Designing a minibinder against a YchJ family protein

A tyrosine on one of the target's strands offers a binder both a ring to lean on and a hydroxyl for hydrogen bonding. It belongs to a YchJ family protein from Psychrosphaera, and the sequence here may be one domain of it. Every structure and binding outcome below comes from computation, not measurement.

The target: MLCFCKSGESFSNCCEALLSGKTPADTCEQLMRSRFSAFASGNTSYLLATSSVDLAKSLTQQELIETCDTFSFVHLDVLNHDQDTVEFIAHLLLGDQHHQIHERSHFIKQNGNWKYDTGELSDTPIIKLNRNDLCPCQSGKKFKKCHSV

The 72-residue starting binder: QKKKFKIPFDIYLVLLALFLKYMKNGEDYADFSKAAKKKLKKHGLEDDADEVVEQFSEFIESEFKEFKKKKK

This is the structural model for those sequences.
Amino acid sequence: MLCFCKSGESFSNCCEALLSGKTPADTCEQLMRSRFSAFASGNTSYLLATSSVDLAKSLTQQELIETCDTFSFVHLDVLNHDQDTVEFIAHLLLGDQHHQIHERSHFIKQNGNWKYDTGELSDTPIIKLNRNDLCPCQSGKKFKKCHSV
Amino acid sequence: QKKKFKIPFDIYLVLLALFLKYMKNGEDYADFSKAAKKKLKKHGLEDDADEVVEQFSEFIESEFKEFKKKKK
């Protein structure tokens, strides 16, 4: 299966090793992609483990479970990255609501491992999807034949 | 003109999921705001919780007003 993070690689060749704990992320982009895959697959333990100490204090696993159950995480656009930041748009679905979350994320190293720390959110649209719109997951299918309720 | 505010992605999603749950249940926005502030204060954001929730509310209200306009 293709990776949830939309890198174009298979899951087994992309995020699987990171989510399973076999390998740490080498770059901020790799960590961010793996965290998107964790959201999409409901791997909340990975989300807590890859959060900075301060962010992890601000979250419970139950809250992350509810978040992962509420939204379908269907596409990721990585717009820019450097040594310790990633700018992306995450595409989420809830029913016919298409949420786009545009963030410039900041990462830090703690004990030699990359952790997500915080980010800056930009205004983003919430779009009502029509049945014949292309699905935001970019499968090439219409919404009604893909992620529609 | 785009607005920016500093809040981690994970916390934003937790607040968004809570907001949408309250709206789905037909609950008052004031009740959501109170619950969100309490949650953030419990998680150690006591000094910033009110401002974070107020900024979240302003941000999401703008996005939902635009969403409702396009619905027509």

The binder lays its first helix across the target's Phe39, Ile101 and Tyr116. Its second helix meets target Ser58 and Glu63, and its third follows the target's loop from Asp123 to Lys128. Each variant makes swaps in the working design, the best binder so far.

Relative to the starting design, Lys42→Arg is predicted to bind better. Neither side chain holds a steady target contact from this spot on the second helix, so direct contacts don't explain the gain. Arg42 is carried forward.

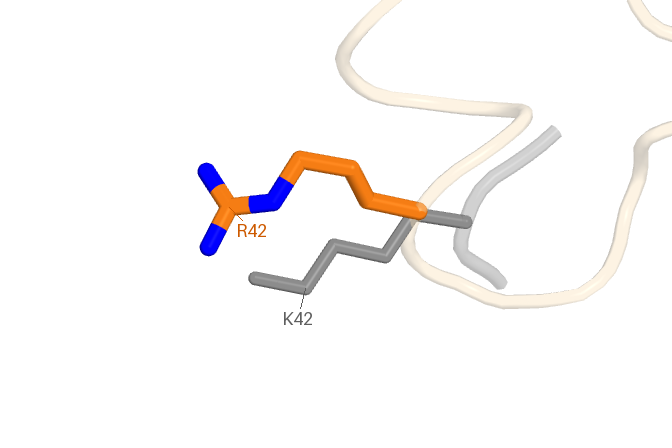
Lys42→Arg, with old side chain gray and new orange; target residues, blue in close-ups, are too distant to appear here. Only one of the repeated predictions is pictured each time, with dashes for its possible hydrogen bonds; the text counts only contacts that most of the models share.

The modelled interface after Phe9→Leu + Leu16→Val + His43→Asn is plausibly less stable. In the first helix, Leu9 loses the ring's contacts with target Phe39 and Ala90, and Val16 no longer reaches target His99. Asn43 gives up a hydrogen bond to target Glu63. Any of these losses could be responsible.

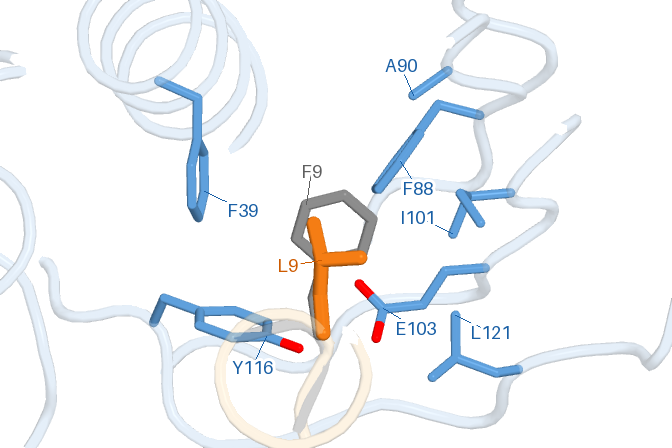
Phe9→Leu among target Phe39, Phe88, Ile101 and Tyr116.

The Phe9→Ser change is predicted to be neutral for binding. The ring's broad packing disappears, but serine keeps the backbone hydrogen bonds to target Glu103 and Tyr116 and adds side-chain bonds to both. Polar bonding apparently makes up for the lost bulk. The working design keeps Phe9.

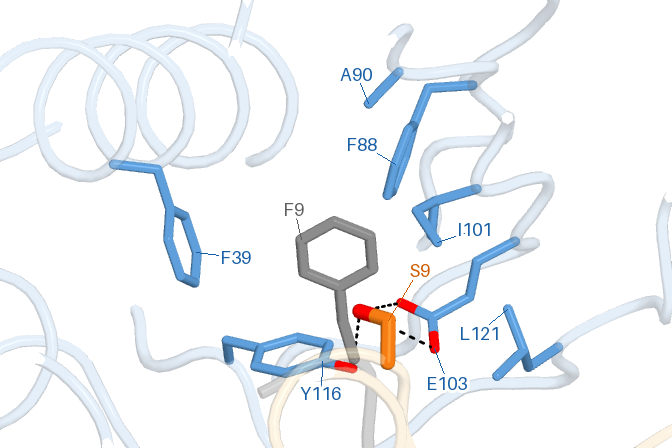
Phe9→Ser beside target Glu103 and Tyr116.

Grafting Phe9→Ser + Leu15→Met + Lys39→Leu onto the working design improves its predicted grip. Ser9 makes the same bonds as before, position 15 has no steady target contact either way, and Leu39, on the second helix, gives up a salt bridge to target Glu63. Since Ser9 alone was neutral, the gain presumably involves one or both companions. All three stay.

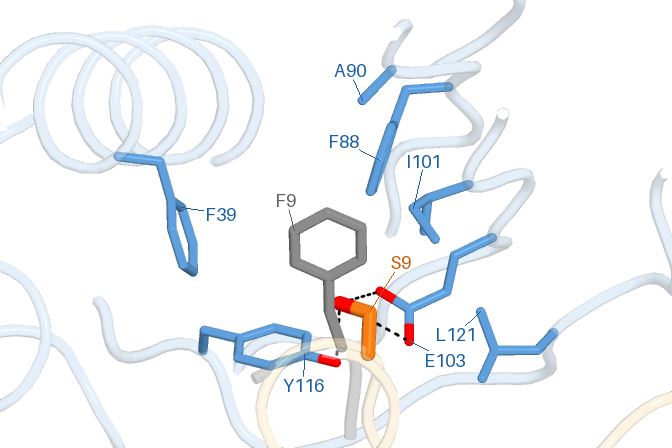
Phe9→Ser with target Phe39, Glu103 and Tyr116.

Pro8→Ala + Ala17→Ser + Phe67→Leu yields a binder expected to grip less firmly than the working design. Ala8, just before the first helix, loses target Thr118, and Ser17 only grazes target Thr70, where alanine packed. On the third helix, Leu67 loses target Asp96. Thinner packing may be the cost, though no swap can be singled out.

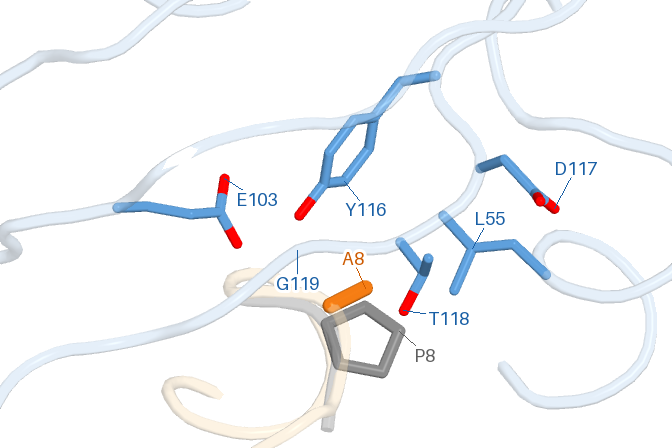
Pro8→Ala near target Leu55, Tyr116 and Thr118.

Honestly, Arg42→Lys looks like a big step backward in the model. In the current working design, Arg42 packs against target Ser58, hydrogen bonds to its backbone and forms a salt bridge with target Glu63. Lysine keeps the charge but only brushes those residues. Arginine's broad guanidinium group can engage several partners at once, which may be its advantage here.

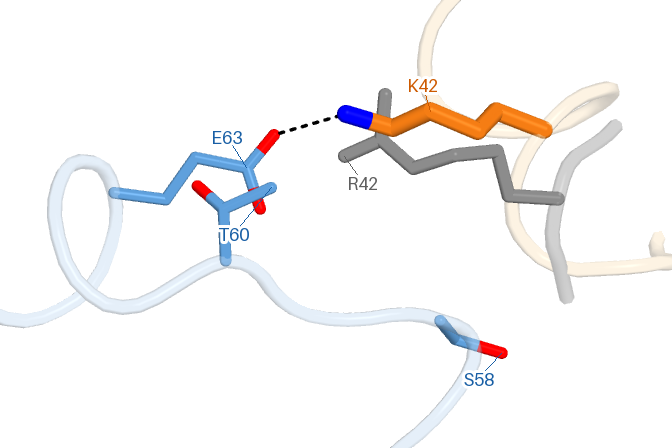
Arg42→Lys beside target Ser58, Thr60 and Glu63.

Relative to the working design, Lys71→Leu is expected to bind worse. Neither residue steadily touches the target from the binder's tail. Elsewhere, binder Pro8 slips off target Leu55 and Tyr116, but the contacts don't reveal why.

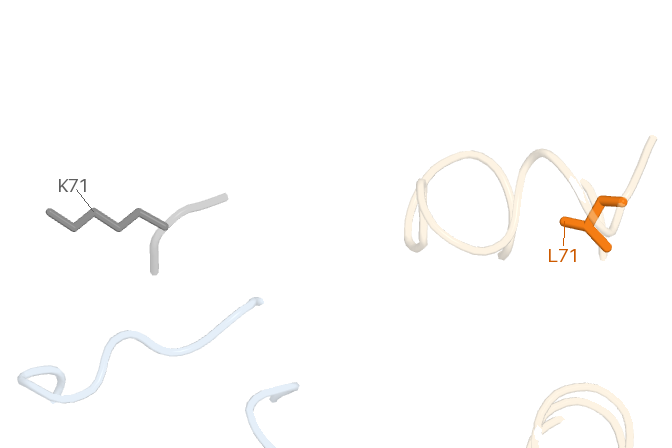
Lys71→Leu, with the old binder laid onto the new pose and no target residue close enough to draw.

The computed interface after Ile7→Leu + Leu18→Met + Lys70→Gln is plausibly more stable. Position 7 remains at the fringe, while Met18 gains packing against target Glu63. In the tail, lysine only skimmed target Lys128, whereas Gln70 hydrogen bonds to the backbone of target Ile126 and Lys128 and packs on Ile127 and Lys128. A neutral amide should suit that positively charged spot, though the credit is shared. All three join the working design.

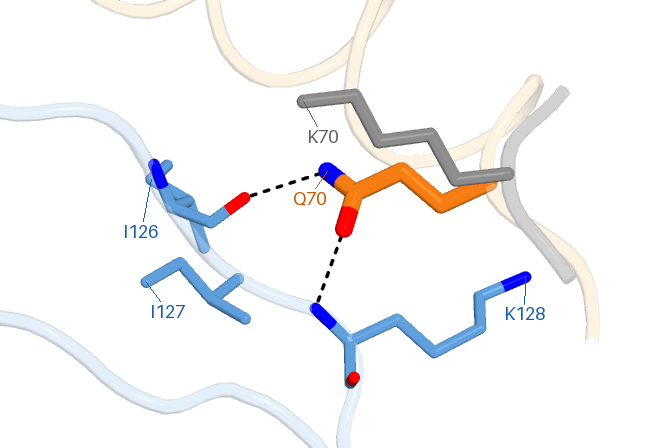
Lys70→Gln against target Ile126, Ile127 and Lys128.

The Leu20→Val + His43→Ala + Glu63→Ala change is predicted to hurt binding. On the first helix, Val20 keeps target Leu94 but exchanges Phe71 for Thr70. Ala43 loses histidine's hydrogen bond and packing with target Ser58. The binder's position 63, on the third helix, touches target Ile126 either way.

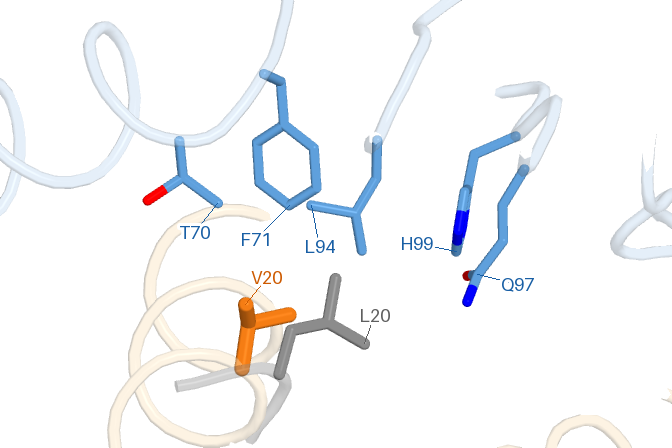
Leu20→Val near target Thr70, Phe71 and Leu94.

Grafting Ile11→Phe onto the working design loosens its modelled grip. Isoleucine packs from the first helix onto target Leu55, while the ring loses that contact and merely grazes target Ser58 and Leu59. Shape seems to matter more here than hydrophobic bulk.

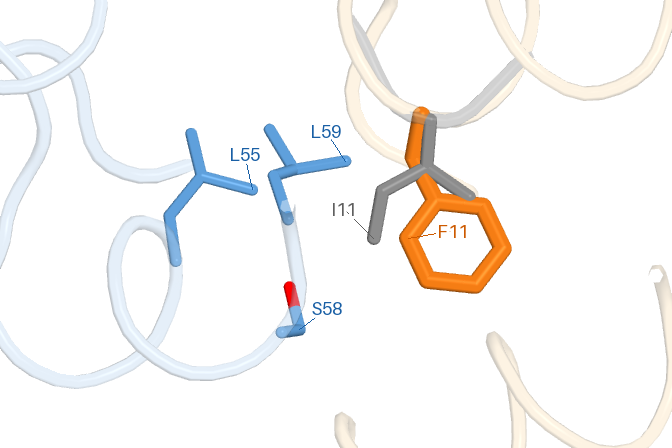
Ile11→Phe beside target Leu55, Ser58 and Leu59.

Met23→Val + His43→Ala + Phe59→Ile yields a binder predicted to grip far less firmly. Position 23 has no steady target contact, Ala43 again lets go of target Ser58, and Ile59 hardly reaches target Asp123, where the ring packed. Binder Phe64 and Phe67 also lose contacts, suggesting that the third helix sits less snugly.

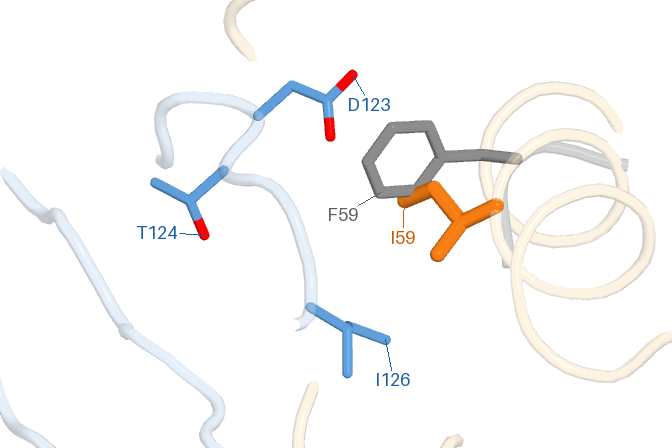
Phe59→Ile near target Asp123, Thr124 and Ile126.

Honestly, Lys6→Gln + Leu20→Val + Glu63→Ala looks like a wash in the model, and is not kept. Gln6, in the opening loop, adds a hydrogen bond to the backbone of target Leu121. Val20 loses target Phe71, and Ala63 retains target Ile126. This points to His43→Ala as the trouble when those two swaps appeared earlier, unless Gln6 is masking their cost.

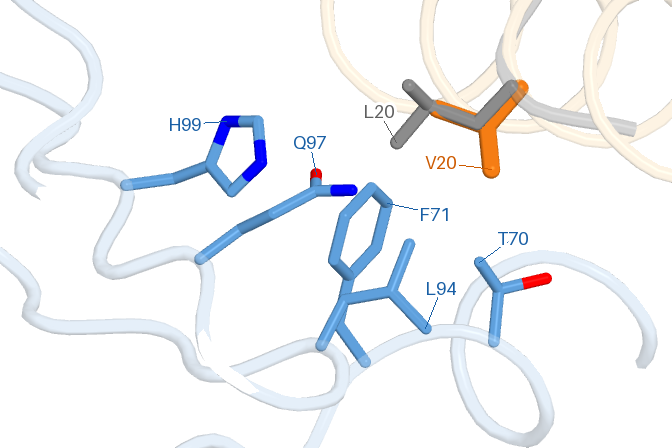
Leu20→Val with target Phe71, Leu94 and His99.

Relative to the working design, Lys3→Tyr + Pro8→Met + Val14→His is predicted to bind worse. Tyr3 forfeits the opening loop's salt bridge to target Asp123. Met8 and His14 actually touch more of the target, including Gly119 and Glu66 respectively, but binder Asp10 and Leu13 both leave target Phe39. The bulkier residues may be nudging the first helix out of place.

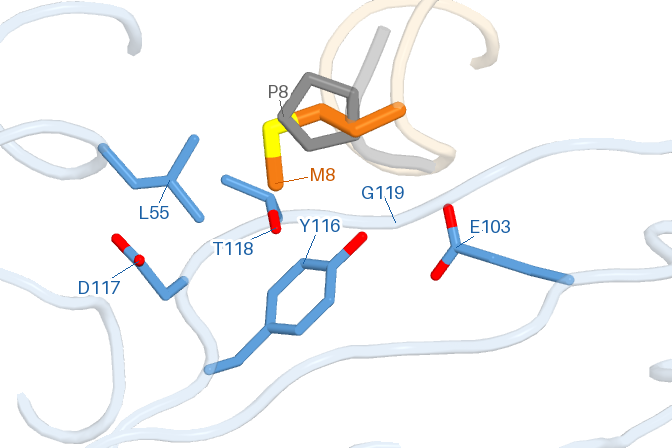
Pro8→Met near target Leu55, Tyr116, Thr118 and Gly119.

The modelled interface after Val53→Ile is plausibly as stable as before. Neither residue at this third-helix position has a steady target contact, so the extra carbon apparently matters little. Val53 stays.

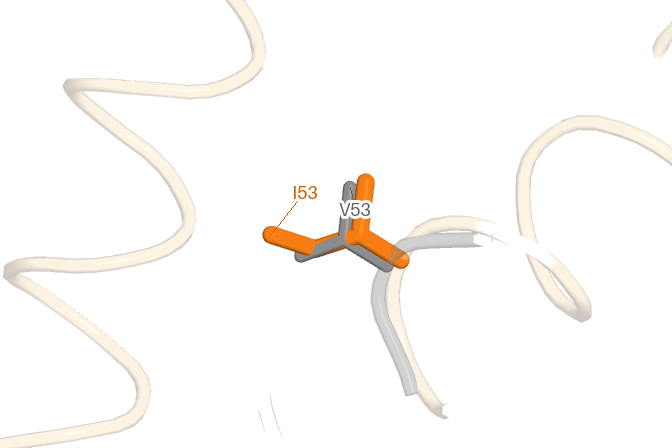
Val53→Ile, with no target residue near enough to show.

The Asp10→Tyr + Val14→His + Leu39→Tyr change is predicted to hurt binding badly. Tyr10 picks up target Leu55 and Leu59 but loses the salt bridge to target Arg35 and the packing on target Phe39. His14 and Tyr39 both rest on target Glu63, and binder Pro8 loses all its packing. The broken charge pair and crowding are both reasonable suspects.

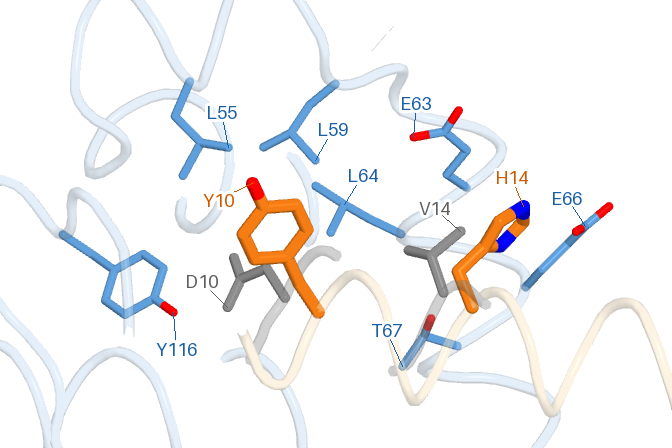
Asp10→Tyr and Val14→His near target Leu55, Leu59, Glu63 and Tyr116.

Grafting Leu16→Glu + Leu20→Met + Leu39→Phe onto the working design loosens its predicted grip. Glu16 gains a hydrogen bond to target His99 but puts a charge against target Phe71, which Met20 no longer touches. Phe39 on the binder packs on target Leu59 and Glu63, while binder Arg42 loses its packing on target Ser58. The new contacts seemingly fail to repay those disturbances.

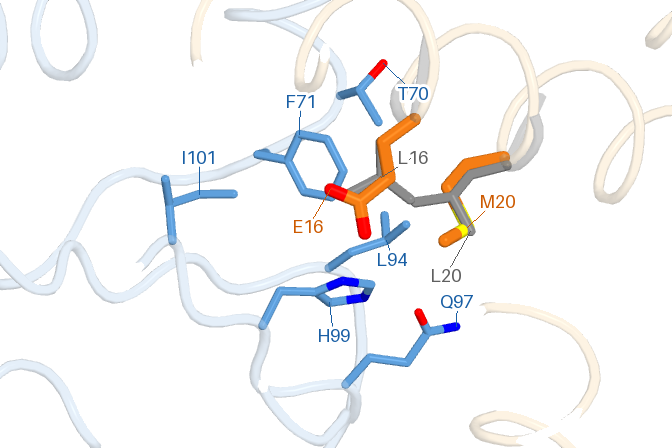
Leu20→Met and Leu16→Glu near target Phe71, Leu94 and His99.

The best design therefore carries Ile7→Leu + Phe9→Ser + Leu15→Met + Leu18→Met + Lys39→Leu + Lys42→Arg + Lys70→Gln. It is predicted to bind far better than the start, with a confidently modelled interface.

Its sequence: QKKKFKLPSDIYLVMLAMFLKYMKNGEDYADFSKAAKKLLKRHGLEDDADEVVEQFSEFIESEFKEFKKQKK

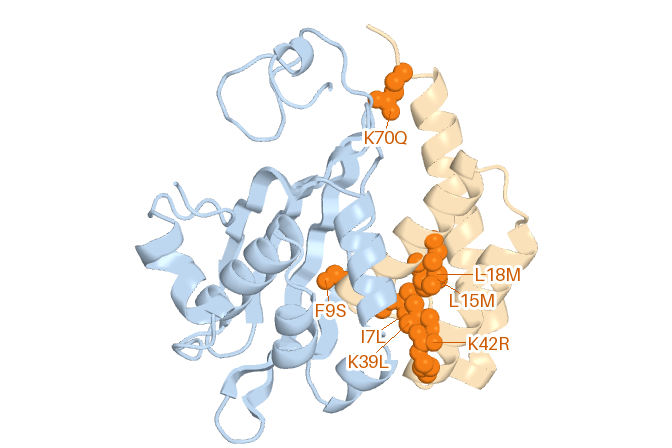
The final complex, with target pale blue, binder pale orange and side chains that differ from the start as orange spheres.

Along the binder's first helix, the predictions favor close-fitting nonpolar residues: Pro8 and Ile11 on target Leu55, Leu13 on target Phe39 and Ile101, and Leu16 and Leu20 around target Phe71. Among them, binder Asp10 pairs with target Arg35. Position 9 accepts either a packing ring or a serine bonded to target Glu103 and Tyr116.

On the second helix, they favor arginine at 42 for target Ser58 and Glu63, the best-supported single preference, with histidine beside it at 43. Along the third helix and tail, they favor phenylalanines at 59 and 67 and a glutamine at 70 that bonds to the target's loop backbone, although these were only changed in combinations.

The predictions argue against lysine at binder position 42, phenylalanine at 11 and leucine at 71. More tentatively, they disfavor rings at 10, 14 and 39, a charge at 16, and the loss of His43.